# Antibody variants against a DUF503 domain-containing protein

The target was a DUF503 domain-containing protein from Proteinivoraceae: MKILYIELTIHIFECDNLKRKRNIANSMAAKLKNKFNVSVAQKHDKLLNSFILGLAMVSTEYKLLIKHKEIILNFLEQLEYPIEIVEIHSEII

The starting antibody Fv, numbered sequentially along each chain, was: VH: EVQLLESGGRLVQPGGSLTLSCAASGFTFSRYIMSWLRQAPGKGLEWVSGINPDGDYTYYAASVKGRFTISRDNSKNTLYLQMNSLTADDTAVYYCAKNSLTISERYSDHYWGQGTLVTVSS VL: DIQMTQSPSTLSASVGDRVNITCRASQSISFLSAWYQQKPGKAPKFLMYKKFRPRTGVPSRFSGSGSGTEFTLTISSLQPDDFATYYCQHDDELLWTFGQGTKVEIK

Here is the predicted structure of the unmutated complex.
């Protein structure tokens, strides 16, 4: 059994409202769970325009996890939020 | 500081065999995907093989599959490439490379060694 | 597997010129694709991801653009230190793919 873990640091353009930040983060998490068989968690800090999104996928097939990493990152890049992914940590454990 | 030091490159006869080693230091070796790359004289970069952190998954370029074997010893922080059935097309500088776990616009923790020359010639 | 094609193969330019190097992938790929710089007799060095943001350590004359299957490395004002061979690369964990390279020659 292998686990793909992806952690994303996300900045939101022109965001000065914690409620708007959380709404965007919740929306992104919901779309990920709807499109992929993943567990998704959020980590928020005091900054109004930044949050961390963590996701995990388990599989017996290592190559499937590699393929899904690329698909998930492409999906996130194509979403029409006013966001920028500024850092990616990924590992297959 | 991260260091990757390849060794073992030499002149060998066609059909011969050779093992390359890469000594790693300055990072947690067992956490990283490791790769071999090569560059023939005057040619472009070619990826050769990769191995996951645990060493239980390996992948090879079509040009070397069945002839080359990548392995690692995490207790010795060492990456290996066993090369068999060598031909002139295998003549190249071989590089050891560490993959990245964290990537940002300002930072990547990829590293390459200085390379070791393998020459396959009569 | 993804195939990467660069154009041009060789480029001659003068100091101060704007230079564009294009990489085309056989399928859509993520922003984890990268550019490498290699000077004669040296190992290749990571230069930047296909699209990058404000930088320390990368000269401001280097920039990247593009999405999907095509990305471009731009040098806005070529300097003597920039003559080198440039490779695009995609990292699919255990499988890397390189373009064939673009040699930039200073007139």
């Amino acid at each position: 059994m292998k686990i793909l873990y992806i952690e994303l640091t996300i900045h939101i353009f022109e965001c000065d409202n914690l409620k708007r930040k959380r709404n965007i983060a919740n929306s992104m998490a919901a779309k990920l769970k709807n499109k992929f068989n993943v567990s998704v968690a959020q980590k928020h800090d005091k900054l109004l325009n930044s949050f961390i999104l963590g996701l995990a996928m388990v599989s017996t097939e290592y190559k499937l996890l590699i393929k899904h990493k690329e698909i998930i990152l492409n999906f996130l890049e194509q979403l029409e939020y006013p966001i920028e992914i500024v850092e990616i940590h990924s590992e297959i454990i | 500081e991260v260091q990757l030091l390849e060794s073992g490159g030499r002149l060998v006869q066609p059909g011969g065999s050779l093992t390359l080693s890469c000594a790693a230091s300055g990072f947690t070796f067992s956490r990283y995907i490791m790769s071999w790359l090569r560059q023939a004289p005057g040619k472009g970069l070619e990826w050769v093989s990769g191995i996951n952190p645990d060493g239980d998954y390996t992948y090879y370029a079509a040009s070397v599959k069945g002839r080359f074997t990548i392995s690692r010893d995490n207790s010795k922080n060492t990456l290996y490439l066993q090369m068999n059935s060598l031909t002139a097309d295998d003549t190249a500088v071989y590089y050891c490379a560490k993959n990245s776990l964290t990537i940002s616009e300002r930072y990547s923790d990829h590293y390459w060694g200085q390379g070791t020359l393998v020459t396959v010639s009569s | 597997d993804i195939q990467m094609t660069q154009s041009p193969s060789t480029l001659s330019a003068s100091v101060g010129d704007r230079v564009n190097i294009t990489c085309r992938a056989s399928q859509s790929i993520s922003f984890l694709s990268a550019w490498y710089q290699q000077k004669p007799g040296k190992a290749p060095k990571f230069l930047m991801y296909k699209k990058f943001r404000p930088r320390t350590g990368v000269p401001s004359r280097f920039s990247g653009s593009g999405s999907g299957t095509e990305f471009t490395l731009t040098i806005s004002s070529l300097q003597p230190d920039d003559f080198a061979t440039y490779y695009c690369q995609h990292d699919d964990e255990l499988l890397w793919t390189f373009g064939q390279g673009t040699k930039v020659e200073i007139k």

All structures and outcomes here came from computational prediction, not from experiment.

## Light phenylalanine 31 to leucine and leucine 32 to isoleucine

In CDR-L1, light Phe31 lay against the target's Glu77, Ile85 and Ile88, and light Leu32 against its Leu73. The variant's predicted binding matched that of the parent, the starting design, which was retained. Light Leu31 gave up Ile85 and Ile32 made only glancing contact, but a new salt bridge from light Lys51 to target Glu77 may have compensated.

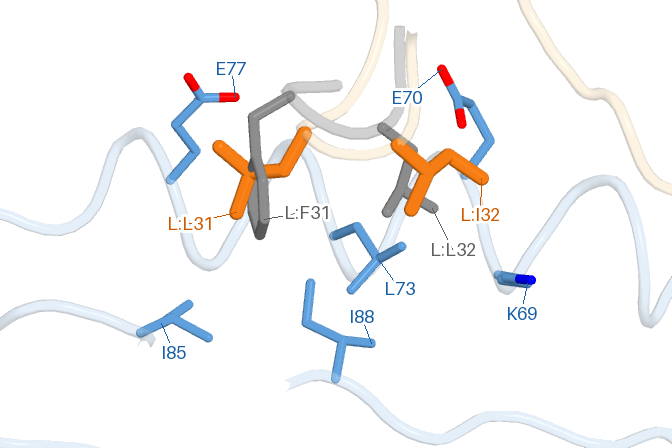
Light phenylalanine 31 to leucine and leucine 32 to isoleucine near target Leu73, Glu77, Ile85 and Ile88, with old side chains gray, new ones orange and target residues blue. Throughout, dashed lines are the polar contacts of just the one model drawn; the description keeps to bonds found in a majority of the models.

## Heavy proline 53 to glutamate and glutamate 105 to aspartate; light phenylalanine 31 to glutamate

Heavy Pro53 grazed target Tyr62, heavy Glu105 sat near the like-charged target Glu84, and light Phe31 covered the target's two isoleucines and Glu77. This was a far poorer predicted binder. No reliable complex emerged, so the cause was uncertain, though a carboxylate at light 31 would face both greasy and acidic neighbours.

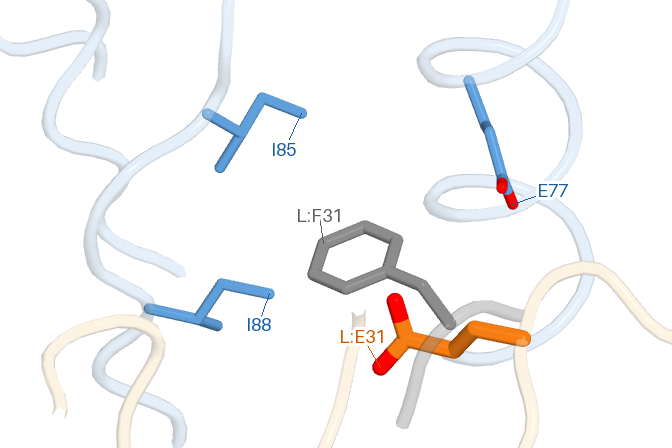
Light phenylalanine 31 to glutamate, laid onto the parent's pose, near target Glu77, Ile85 and Ile88.

## Heavy asparagine 52 to serine and tyrosine 57 to arginine; light phenylalanine 31 to leucine

Both CDR-H2 residues rested on target Tyr62, with heavy Tyr57 also meeting target Lys2; light Phe31 spanned helix and strand. The mutations gave a poorer predicted binder. Light Leu31 kept the phenylalanine's partners and heavy Ser52 kept Tyr62, but heavy Arg57 lost Lys2, plausibly through charge repulsion.

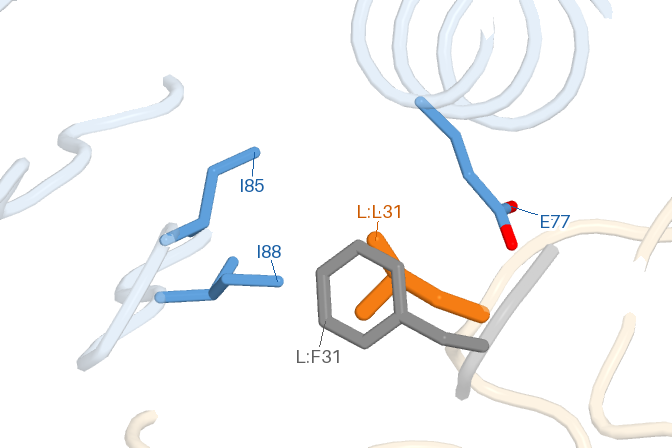
Light phenylalanine 31 to leucine near target Glu77, Ile85 and Ile88.

## Heavy tyrosine 57 to leucine; light serine 28 to tyrosine and phenylalanine 31 to asparagine

Heavy Tyr57 linked target Lys2 and Tyr62, light Ser28 brushed target Asn74, and light Phe31 reached target Ile85 and Ile88. Predicted binding weakened. Light Tyr28 gained target Asn74 and Gln78, but the polar light Asn31 left both isoleucines, and heavy Leu57 and Asp56 both lost Lys2. Those losses probably outweighed the gain.

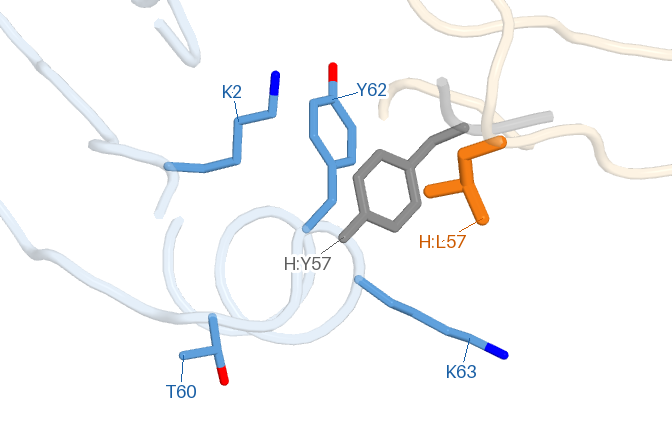
Heavy tyrosine 57 to leucine near target Lys2, Thr60, Tyr62 and Lys63.

## Heavy tyrosine 57 to leucine and glutamate 105 to arginine

Heavy Tyr57 contacted target Lys2 and Tyr62, while Glu105 in CDR-H3 faced target Glu84. The pair produced a much poorer predicted binder. The complex could not be placed confidently, leaving it unclear which mutation was responsible.

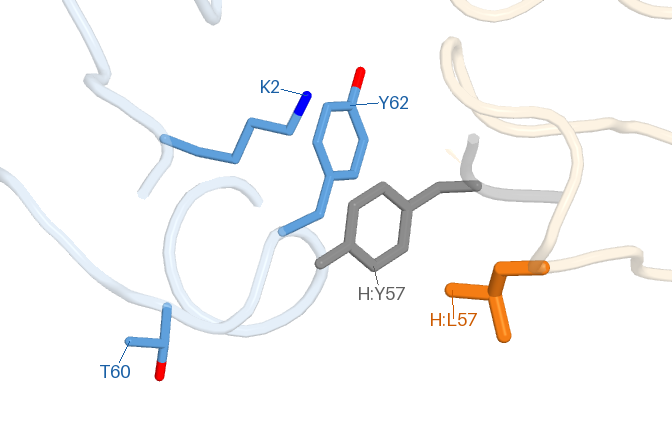
Heavy tyrosine 57 to leucine near target Lys2, Thr60 and Tyr62.

## Light leucine 32 to tryptophan, aspartate 92 to serine and glutamate 93 to aspartate

Light Leu32 touched target Leu73. In CDR-L3, Asp92 skimmed target Ile66, while Glu93 lay on it and paired with target Lys69. The variant was a better predicted binder and became the parent.

Light Trp32 reached the target's Lys69, Leu73, Ile88 and Ser90, joining helix to strand. Light Ser92 stayed peripheral, Asp93 kept the salt bridge, and Lys50 gained one with target Glu77. The broad indole ring was the likeliest contributor, though it was not tested alone.

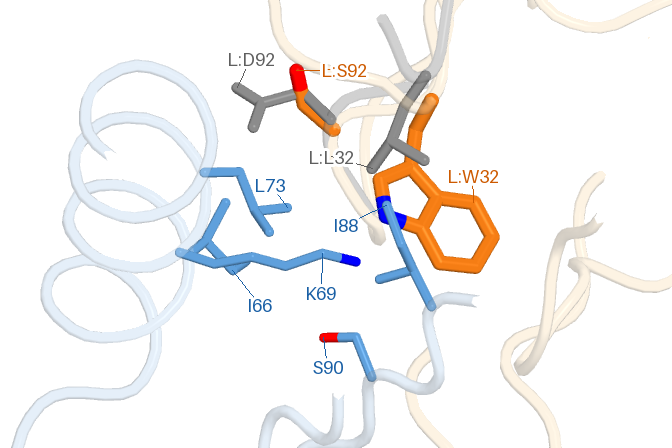
Light leucine 32 to tryptophan and aspartate 92 to serine near target Ile66, Lys69, Leu73, Ile88 and Ser90.

## Heavy tyrosine 59 to arginine; light serine 28 to alanine

Heavy Tyr59 leaned on target Lys63, and light Ser28 made a backbone hydrogen bond to target Asn74. Predicted binding hardly moved, and the parent stayed. Neither replacement held a firm contact, suggesting that both interactions were dispensable.

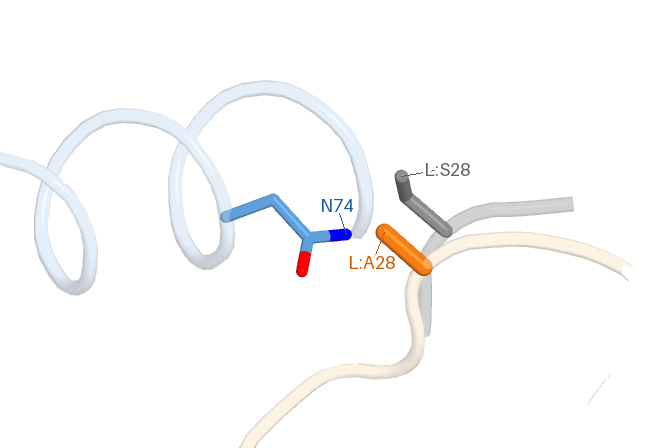
Light serine 28 to alanine near target Asn74.

## Heavy arginine 31 to glutamine; light aspartate 93 to leucine

Heavy Arg31 in CDR-H1 formed a salt bridge with target Glu91, as light Asp93 did with target Lys69. A far poorer predicted binder resulted. Heavy Gln31 found no lasting partner, and light Leu93 offered only nonpolar contact with target Ile66, Lys69 and Ile92. Removing both charge pairs probably hurt, although CDR-H3 contacts also shifted.

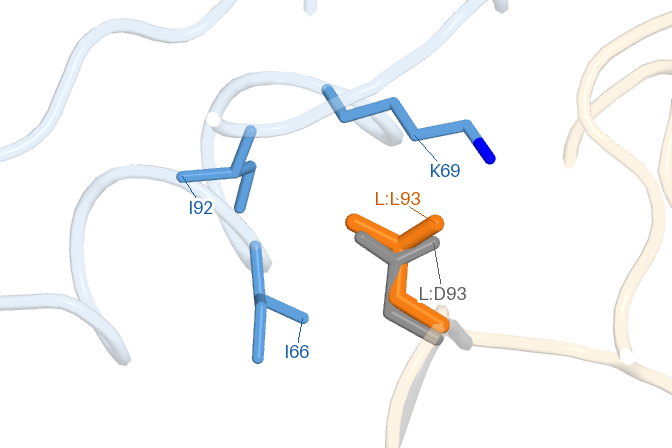
Light aspartate 93 to leucine near target Ile66, Lys69 and Ile92.

## Heavy leucine 101 to asparagine and isoleucine 103 to aspartate; light phenylalanine 31 to proline

Heavy Leu101 and Ile103 paired backbone to backbone with target Ser90 and Ile88, and Leu101 also covered target His89 and Glu91. Light Phe31 met target Leu73, Glu77, Ile85 and Ile88. Predicted binding fell sharply. The backbone bonds survived, but light Pro31 kept only Glu77 and heavy Asp103 put a charge against Ile88, both likely costly on a hydrophobic patch.

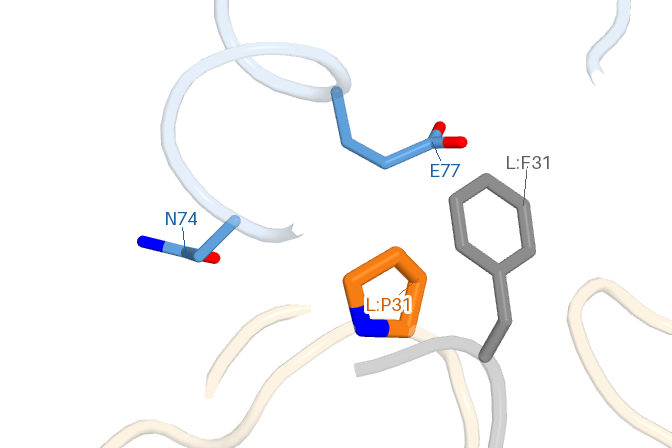
Light phenylalanine 31 to proline, with the parent laid onto the new pose, near target Asn74 and Glu77.

## Heavy leucine 101 to asparagine and glutamate 105 to isoleucine

Heavy Leu101 lay along target His89 to Glu91, and heavy Glu105 remained near target Glu84. The variant was neither a better nor a poorer predicted binder, and was not adopted. Heavy Asn101 preserved the Ser90 backbone bond, while Ile105 added one with target Val86. Losing heavy Ile103's packing on target Ile88 and a salt bridge to target Glu77 may have cancelled the gain.

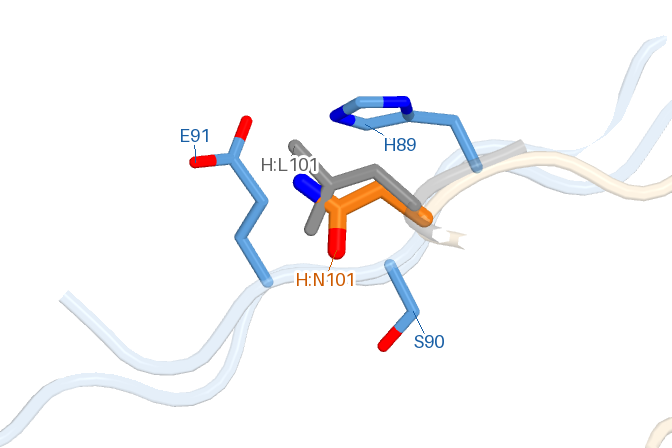
Heavy leucine 101 to asparagine near target His89, Ser90 and Glu91.

## Light serine 30 to threonine and lysine 50 to glycine

Light Ser30 hydrogen-bonded to target Glu70 and touched Leu73; Lys50 in CDR-L2 paired with target Glu77. Together the mutations made a poorer predicted binder. Light Thr30 switched to target Asn74 and Glu77, and Gly50 made no stable contact. Either change could have weakened the hold on this acidic helix.

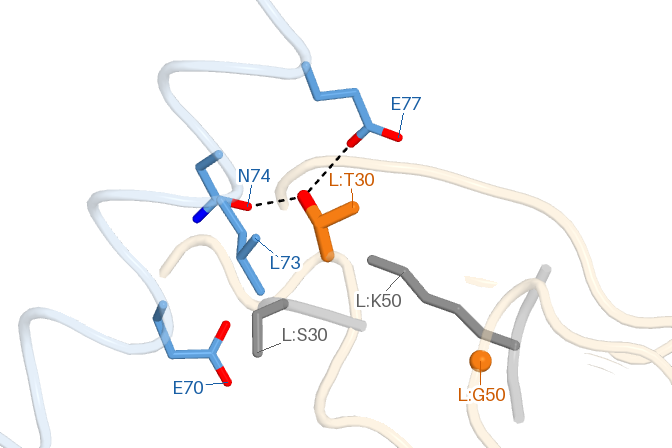
Light serine 30 to threonine and lysine 50 to glycine near target Glu70, Leu73, Asn74 and Glu77.

## Heavy isoleucine 33 to valine; light isoleucine 29 to valine

Heavy Ile33 only skirted target Tyr62, and light Ile29 target Glu70, Asn74 and Glu77. This proved a better predicted binder and was carried forward. Both valines remained marginal, while light Asp93 traded its salt bridge with target Lys69 for a hydrogen bond and packing with Tyr62. Direct contacts did not explain the gain; the smaller side chains may have let the loops settle.

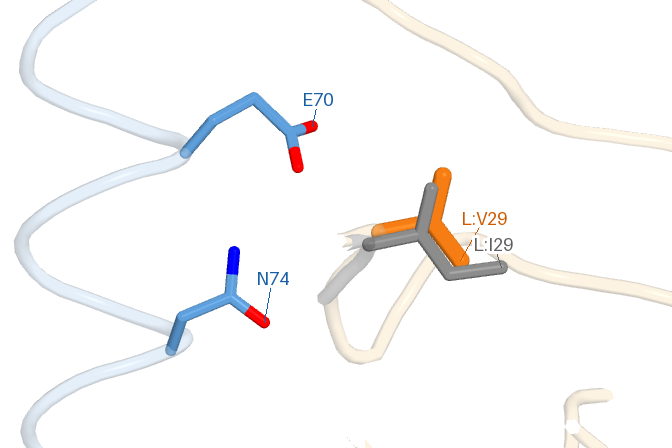
Light isoleucine 29 to valine near target Glu70 and Asn74.

## Light phenylalanine 52 to leucine and leucine 94 to arginine

Light Phe52 covered the target's Ile85, Val86 and Ile88, and light Leu94 its Tyr62 and Ile66. Against the new parent, this was a poorer predicted binder. Both replacements made only faint contact, and light Asp93 returned from Tyr62 to Lys69. A smaller side chain and a charged one apparently suited these nonpolar surfaces less well.

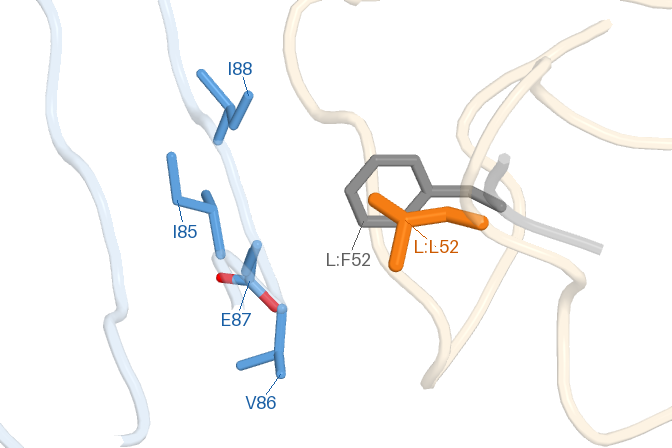
Light phenylalanine 52 to leucine near target Ile85, Val86, Glu87 and Ile88.

## Heavy leucine 101 to tryptophan; light valine 29 to tyrosine and serine 30 to glycine

Heavy Leu101 followed the target strand at Ser90, light Val29 grazed the helix, and light Ser30 engaged target Glu70 and Leu73. The outcome was a much poorer predicted binder. Neither aromatic residue gained a partner, and light Gly30 kept only a backbone bond to Glu70. The missing hydroxyl or crowding by the rings might have been responsible.

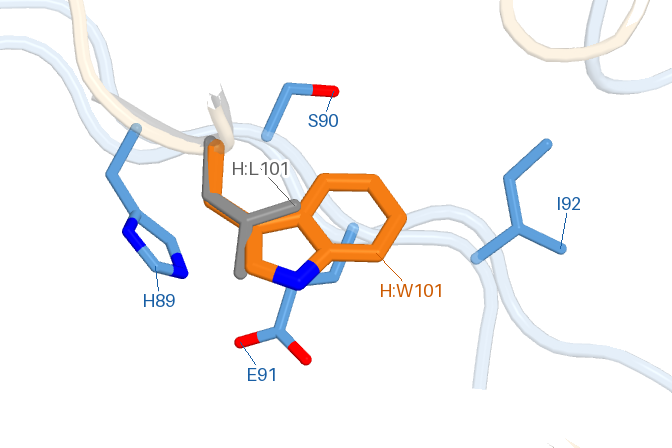
Heavy leucine 101 to tryptophan near target His89, Ser90, Glu91 and Ile92.

## Heavy arginine 31 to lysine and leucine 101 to lysine; light lysine 50 to tyrosine

Heavy Arg31 and Leu101 both met target Glu91, and light Lys50 paired with target Glu77. Binding was predicted to worsen. Heavy Lys31 disengaged, Lys101 took over the Glu91 salt bridge, and light Tyr50 hydrogen-bonded to Glu77. These substitutes seemed not to equal the original charge pairs.

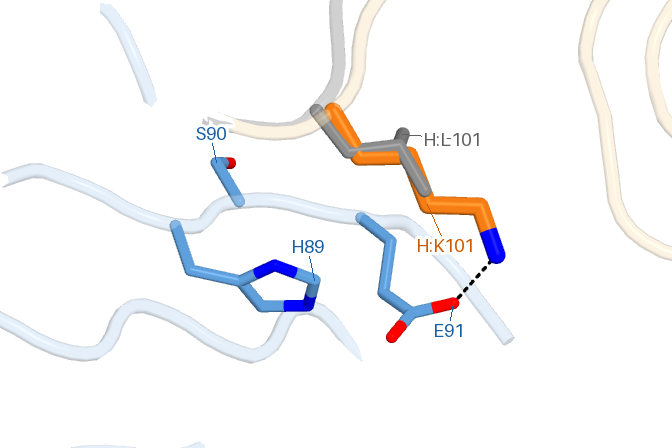
Heavy leucine 101 to lysine near target His89, Ser90 and Glu91.

## Heavy leucine 101 to asparagine; light tryptophan 32 to histidine and phenylalanine 52 to tyrosine

Heavy Leu101 rested on target His89 and Glu91, while light Trp32 and Phe52 both touched target Ile88. The variant came out a poorer predicted binder. Light His32 made only slight contacts, and Tyr52 hydrogen-bonded to the target's Ile85 backbone; neither reached Ile88. Since heavy Asn101 had been tolerated in one earlier variant, the lost aromatic packing was the likelier cause.

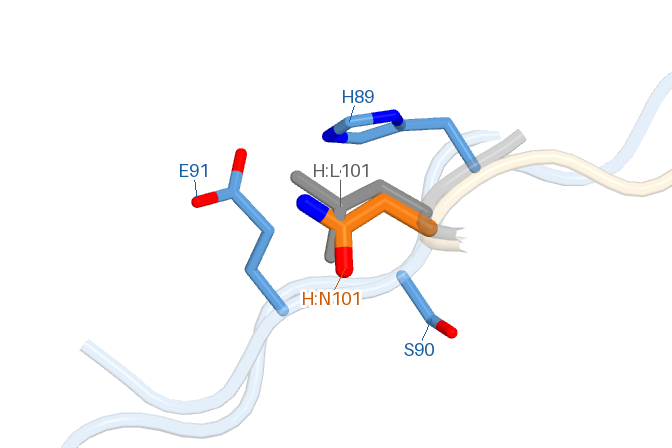
Heavy leucine 101 to asparagine near target His89, Ser90 and Glu91.

## The best design and what the predictions favored

The best design combined heavy Val33 with light Val29, Trp32, Ser92 and Asp93. It was a far better predicted binder than the start, with a confidently modelled interface.

Its sequence was: VH: EVQLLESGGRLVQPGGSLTLSCAASGFTFSRYVMSWLRQAPGKGLEWVSGINPDGDYTYYAASVKGRFTISRDNSKNTLYLQMNSLTADDTAVYYCAKNSLTISERYSDHYWGQGTLVTVSS VL: DIQMTQSPSTLSASVGDRVNITCRASQSVSFWSAWYQQKPGKAPKFLMYKKFRPRTGVPSRFSGSGSGTEFTLTISSLQPDDFATYYCQHDSDLLWTFGQGTKVEIK

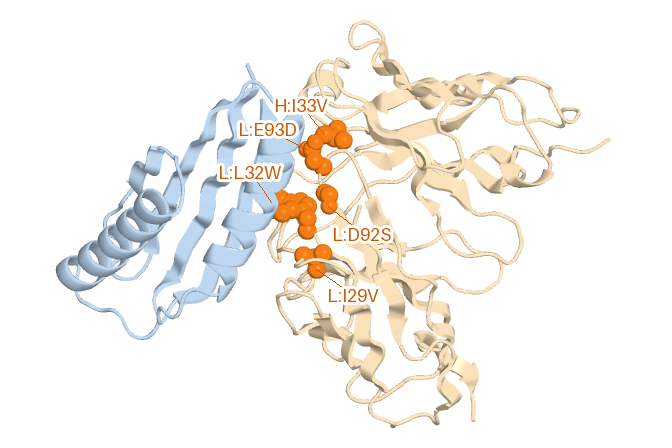
The whole final complex, with the target pale blue, the binder pale orange and side chains differing from the start as orange spheres.

The predictions favored large hydrophobic side chains over the target's Leu73, Ile85 and Ile88, supplied by light Phe31, Trp32 and Phe52. Heavy 101 and 103 paired with the target strand through their backbones, but that pairing did not rescue variants that lost side-chain contacts. Target Tyr62 was best served by heavy Tyr57 and light Leu94, with light Asp93 alongside.

Around this core, the predictions favored complementary polar groups: heavy Arg31 for target Glu91, heavy Asp54 and Asp56 for Lys2, light Lys50 for Glu77, and light Ser30 for Glu70. Light 29 and heavy 33 did best as valines.

Although the mutations always came in combination, the predictions argued against polar residues or proline at light 31, charge at heavy 103 or light 94, shrinking light Trp32 or Phe52, and replacing heavy Arg31, heavy Tyr57, light Ser30 or light Lys50.